# A minibinder against a tetratricopeptide repeat protein

An arginine near the end of a helix, the first of two in a row, was the most distinctive residue of this site on a tetratricopeptide repeat protein. Arginine offers a positively charged tip and a long stem that other side chains can lie against.

Target sequence: MTTYEEFQRATQFFDARDYIGAARLLAPVVADEPGNRAAVELLGRAYFHSAQLGRAERVLRDLVELDPGNGWAYEALARTLERRNRADEARRYRRLAAAMGAETSTGSEVSVTAANLA

Starting 70-residue minibinder: MSIEELRKEFYELLNKIIDKAEKYKKSKKGNSKEIEELIEEAKSYKKSIQEIDDEDLKYNYKYFKKLLES

Backbone model:
């Protein structure tokens, strides 16, 4: 099976919200082609959406270097770091994301409180 | 509390958060983006409960419990 076919299958798993399955298919693709931006991004998305926070952090750090204009990557890395109890480091990446105009899912952490749920 | 017990407690906590957030969304016409994102996050942690390492589990249990209590 080619890298293209592996990536296509992983995309099908991702679209079906089987993020763990998508990540398992993508990890060897990324290991084989660490410069493959599309595969690295999809793997980062899969780890992020499956709450595999340690793996997400490592891949997202690579992604921000591969694709420094990717605002989503900075926001996802910041959120991952917040969930790993590293708020100070996360704040630095949030500032980078804001400088690029990224307006992704980060608002849910700041705006949602117990008062909103009461 | 053992890690296995904590994992079970976190799963149940995530169920409670989803239930309350869904009810809030239904009662507030045109729900906020923040509530939608909370629901999606909680569902993600619930689905991947076995993949969360011990330290992240401990931290996030405390985080989400505080979110629900106040």
């Amino acid at each position: 099976m080619t890298t293209y076919e592996e990536f296509q299958r992983a995309t099908q798993f991702f679209d079906a919200r089987d993020y763990i399955g998508a990540a398992r298919l993508l990890a060897p693709v990324v290991a084989d082609e660490p410069g493959n931006r599309a595969a690295v991004e999809l793997l980062g998305r899969a780890y992020f959406h499956s709450a595999q926070l340690g793996r997400a952090e490592r891949v997202l750090r690579d992604l921000v270097e591969l694709d420094p204009g990717n605002g989503w990557a900075y926001e996802a890395l910041a959120r991952t770091l917040e969930r790993r109890n590293r708020a100070d480091e996360a704040r630095r990446y949030r500032r980078l994301a804001a400088a690029m105009g990224a307006e992704t899912s980060t608002g849910s952490e700041v705006s949602v409180t117990a008062a909103n749920l009461a | 509390m053992s890690i296995e017990e904590l994992r079970k407690e976190f799963y149940e906590l995530l169920n409670k958060i989803i239930d309350k957030a869904e009810k809030y969304k239904k009662s507030k016409k045109g729900n906020s983006k923040e509530i939608e994102e909370l629901i999606e996050e909680a569902k993600s942690y619930k689905k991947s409960i076995q993949e969360i390492d011990d330290e992240d589990l401990k931290y996030n249990y405390k985080y989400f419990k505080k979110l629900l209590e106040s």

That arginine, target Arg83, met the binder's second and third helices. Each trial changed the best design so far, called the template. All structures and outcomes here were computed, and none was checked by experiment.

1. Ala21→Phe and Glu41→Trp came first. Binder Ala21, in helix 1, had grazed target Leu117, and Glu41, in helix 2, had formed salt bridges with target Arg79 and Arg83. For this variant, the interface was predicted to bind far worse. No reliable bound arrangement emerged, so added bulk and lost charge pairing were both possible causes.

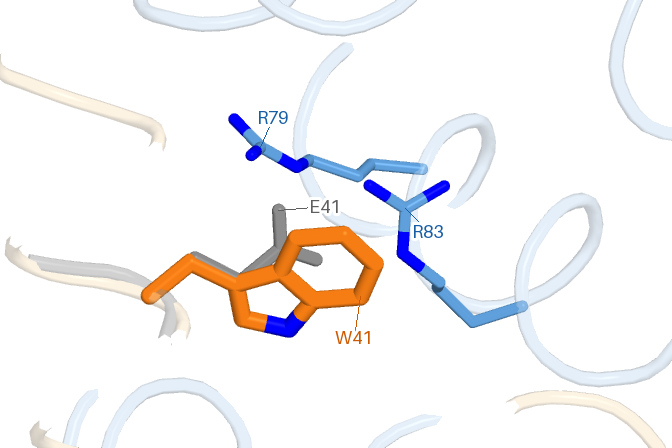
Binder Glu41→Trp beside target Arg79 and Arg83, with the old side chain gray, the new one orange and target residues blue. Here and below, any dashes link polar atoms that lie close in one sampled model; the discussion ignores those that don't recur across predictions.

2. Asn60→His replaced a helix 3 residue that hydrogen-bonded to the backbone of target Arg83. This binder was expected to hold the target about as tightly as the template. In a shifted pose, histidine bonded to the target's Ala51 backbone and lay against Ala51 and Leu53. Gains and losses across the interface apparently cancelled, and the template stayed.

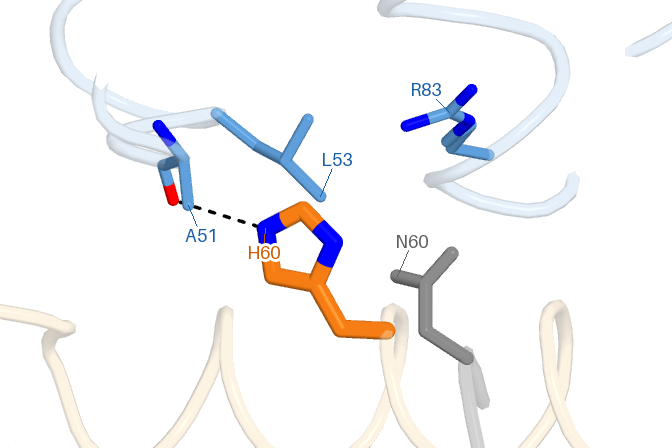
Binder Asn60→His with target Ala51, Leu53 and Arg83.

3. Glu34→Leu, Glu41→Lys and Tyr45→Lys all fell in helix 2. The old residues had, respectively, brushed target Ser111 and Val112, paired with target Arg79 and Arg83, and rested on target Ala51. The modelled bond was far weaker than the template's, with no dependable pose. Lysines near arginines may have been repelled, though no change was isolated.

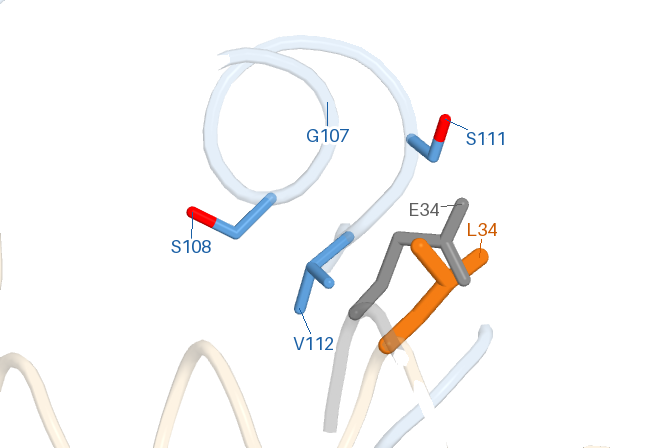
Binder Glu34→Leu with target Gly107, Ser108, Ser111 and Val112.

4. Asp56→Val and Asn60→Trp altered neighbouring turns of helix 3. Binder Asp56 had touched target Leu53 and formed a salt bridge with target Arg84, while Asn60 held the target's Arg83 backbone. The interface was predicted to bind far worse. The binder could not be placed with confidence, perhaps through lost charge, crowding or both.

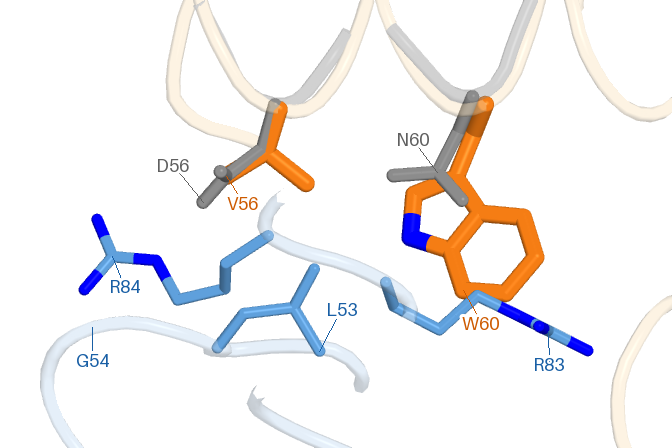
Binder Asp56→Val and Asn60→Trp with target Leu53, Gly54, Arg83 and Arg84.

5. Asp56→Glu and Asn60→Tyr revisited the same partners of target Leu53, Arg83 and Arg84. This binder was computed to hold the target far more loosely, and its position was uncertain. Glutamate preserved the charge, so its extra length or the tyrosine's bulk was the likelier cause.

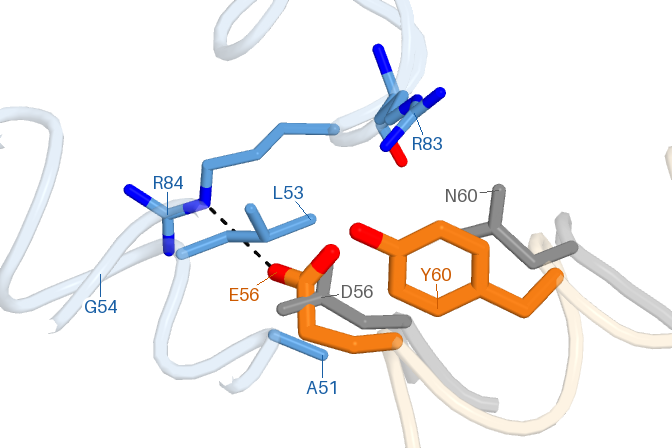
Binder Asp56→Glu and Asn60→Tyr with target Ala51, Leu53, Arg83 and Arg84.

6. Asn60→Trp, at the contact with the target's Arg83 backbone, came with Leu67→Met, where helix 3 rested on target Val112. The predicted bond was weaker than the template's. Tryptophan reached target Ala51, Leu53 and Arg83, but methionine only skimmed target Ala114. The pose shifted, and binder Asp53 and Asp56 lost their salt bridges to target Arg84, which plausibly outweighed the new packing.

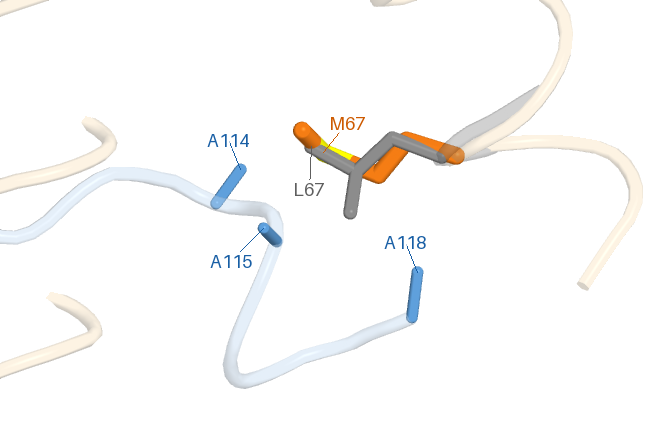
Binder Leu67→Met with target Ala114, Ala115 and Ala118.

7. Glu41→Trp, now alone, replaced the charged partner of target Arg79 and Arg83. The interface was predicted to bind better, and this variant became the template. Tryptophan lay against target Arg83 and Ser108, and binder Ile52 gained contact with target Ala51. A broad aromatic face probably suited the arginine, which suggested that trial 1 had suffered from Phe21, alone or in combination.

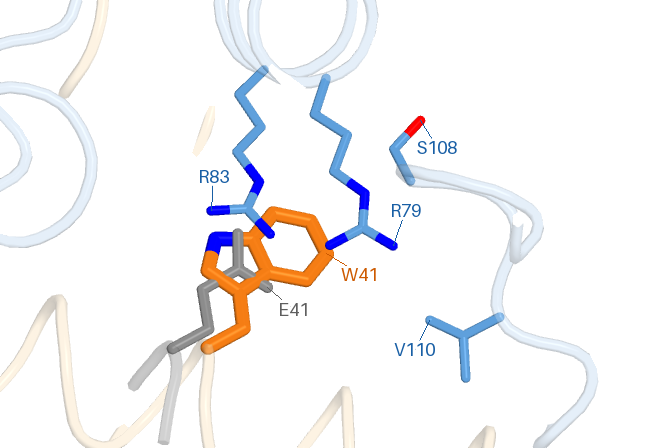
Binder Glu41→Trp with target Arg79, Arg83, Ser108 and Val110.

8. Ile35→Leu, Lys47→Met and Ser70→Val came together. In helix 2, Ile35 had rested on target Val112 and Lys47 had grazed target Arg17, while the terminal Ser70 had brushed target Ala114. This binder was expected to hold the target far more tightly, and all three changes were kept. Met47 nestled against target Tyr19, Ile20 and Ser50, whereas Leu35 hardly reached target Val112 and Val70 made no lasting contact. Methionine's hydrophobic packing was a plausible explanation, but it was not tested alone.

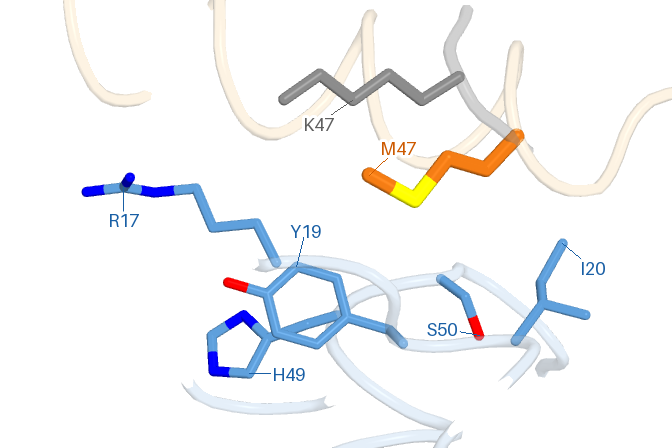
Binder Lys47→Met with target Arg17, Tyr19, Ile20 and Ser50.

9. Tyr45→Lys, Met47→Lys and Tyr59→Glu introduced three charges. Tyr45 had touched target Ala51, Met47 the patch around target Ile20, and Tyr59, in helix 3, target Arg83 and Asn85. The modelled bond was far weaker than the template's. No convincing pose remained, possibly because charged side chains could not replace the lost packing surfaces.

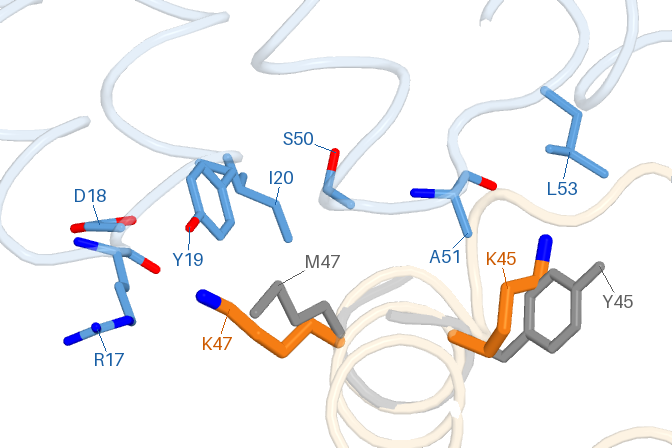
Binder Met47→Lys and Tyr45→Lys with target Tyr19, Ile20, Ser50 and Ala51.

10. Asp56→Thr changed only the residue that lay against target Leu53 and paired with target Arg84. The interface was predicted to bind far worse, with no reliable placement. Neutral, branched threonine cannot form a salt bridge, so aspartate's charge, and perhaps its shape, seemed important.

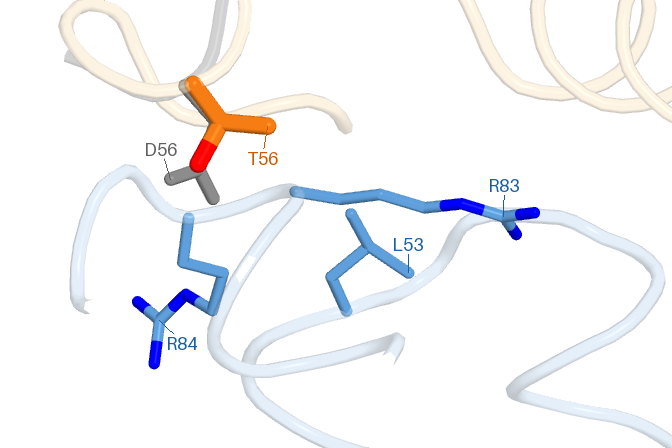
Binder Asp56→Thr with target Leu53, Arg83 and Arg84.

11. Trp41→Tyr was combined with Leu68→Trp. Trp41 had covered target Arg83 and Glu109, and Leu68, in helix 3, had touched target Leu117. This binder was computed to hold the target more loosely. Tyrosine kept only the Arg83 contact and Trp68 found no steady partner, so lost packing at either position could have been responsible.

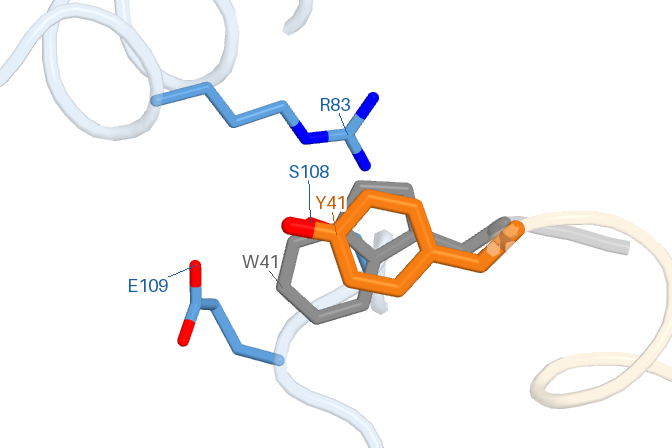
Binder Trp41→Tyr with target Arg83, Ser108 and Glu109.

12. Leu38→Val shortened a helix 2 contact with target Val112, and Asp56→Ser replaced the partner of target Leu53 and Arg84. The predicted bond was far weaker than the template's, and no trustworthy pose was found. This fitted a need for Asp56, although the valine may have contributed.

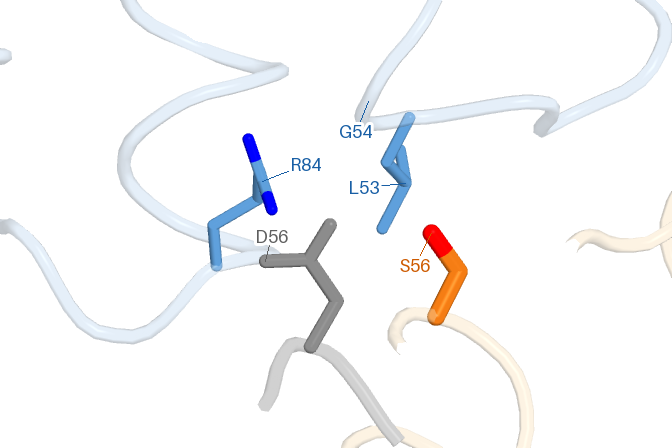
Binder Asp56→Ser with target Leu53, Gly54 and Arg84.

13. Tyr24→Asn replaced a helix 1 ring that leaned on target Asn116. The interface was predicted to bind better, and the change was carried forward. Asparagine hydrogen-bonded to the backbone of target Asn116, which also gained contacts from binder Asn31, Glu34 and Leu35. The smaller side chain probably let the target's tail settle closer.

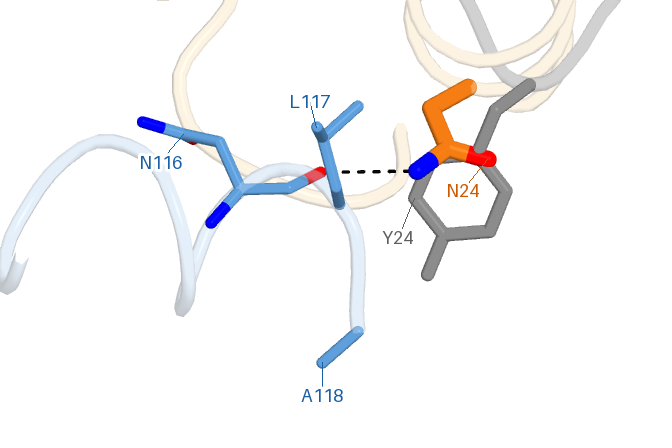
Binder Tyr24→Asn with target Asn116, Leu117 and Ala118.

14. Glu36→Asp shortened a helix 2 residue that had no persistent target contact. This binder was expected to hold the target far more loosely. Aspartate had none either, so the contacts did not explain the result. Its lower tendency to form helices was one possibility.

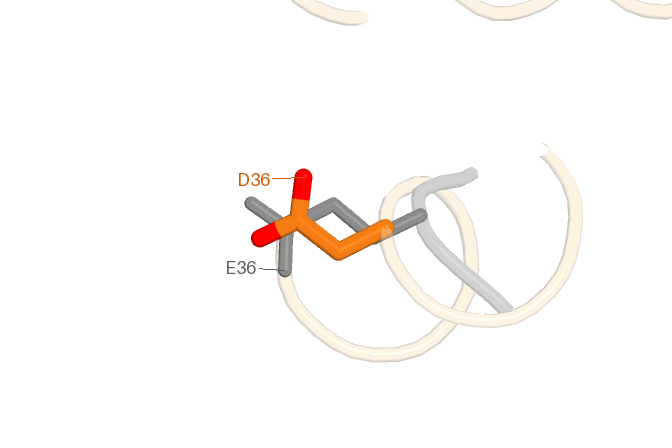
Binder Glu36→Asp, with no target residue near enough to draw.

15. Ala42→Ile accompanied Asn60→Asp. Ala42, in helix 2, had no regular target partner, and Asn60 still bonded to the target's Arg83 backbone. The modelled bond was stronger than the template's, and both changes were kept. Ile42 likewise lacked a partner, but in a shifted pose Asp60 formed a salt bridge with target Arg84. Binder Asp53 lost its own bridge there, and Met47 lost some packing. The new charge pair may have helped, though an indirect effect of Ile42 could not be excluded.

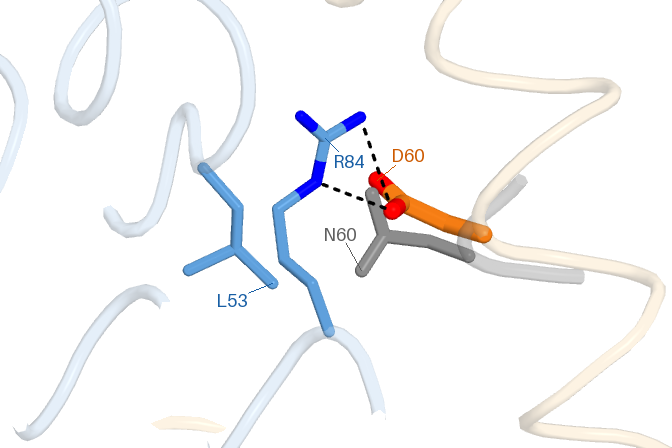
Binder Asn60→Asp with target Leu53 and Arg84.

16. Glu34→Leu and Asp60→Leu replaced two acids. Glu34 had touched target Val112 and hydrogen-bonded to target Asn116, while Asp60 had paired with target Arg84. The interface was predicted to bind far worse. The pose moved, leaving Leu34 against target Asn116 and Leu60 against target Leu53. Nonpolar contact apparently did not repay the lost polar bonds.

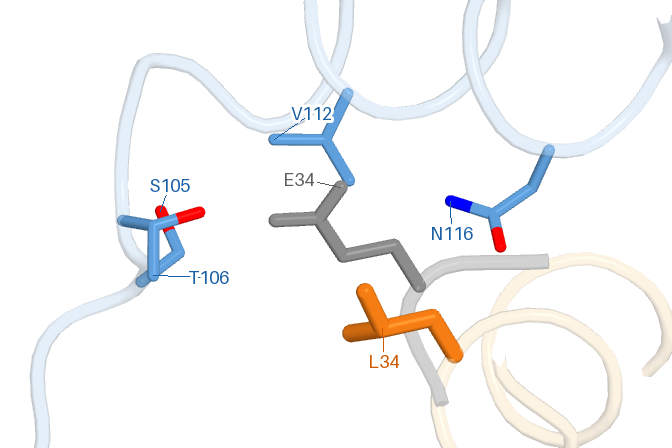
Binder Glu34→Leu with target Ser105, Thr106, Val112 and Asn116.

The best design came from trial 15 and was predicted to bind far better than the start. It carried Tyr24→Asn, Ile35→Leu, Glu41→Trp, Ala42→Ile, Lys47→Met, Asn60→Asp and Ser70→Val.

Final sequence: MSIEELRKEFYELLNKIIDKAEKNKKSKKGNSKELEELIEWIKSYKMSIQEIDDEDLKYDYKYFKKLLEV

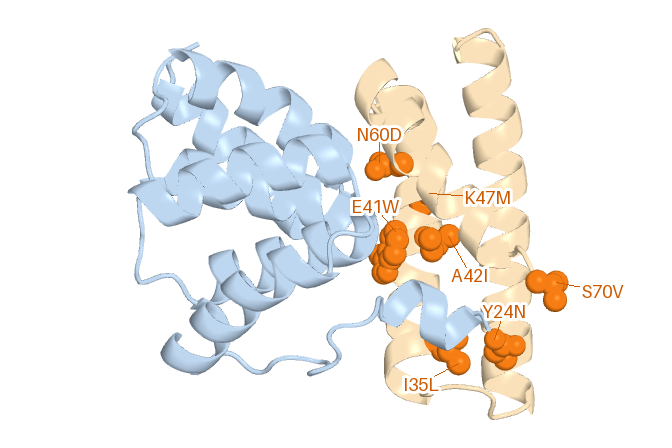
The final complex, with the target pale blue, the binder pale orange and side chains that differ from the start as orange spheres.

Against this arginine-rich target, the predictions favored short acids at binder positions 56 and 60, facing target Arg84, with the firmer evidence for Asp56. They favored tryptophan at 41 against target Arg83, and a small hydrogen-bonding residue at 24 beside target Asn116. Grouped changes gave less direct support to methionine at 47, tyrosines at 45 and 59, glutamate at 34, and leucines at 38 and 67 along the target's tail. The predictions argued against removing Asp56 or shortening Glu36 and, more tentatively, against a bulky ring at 21 or lysines on the binding face of helix 2.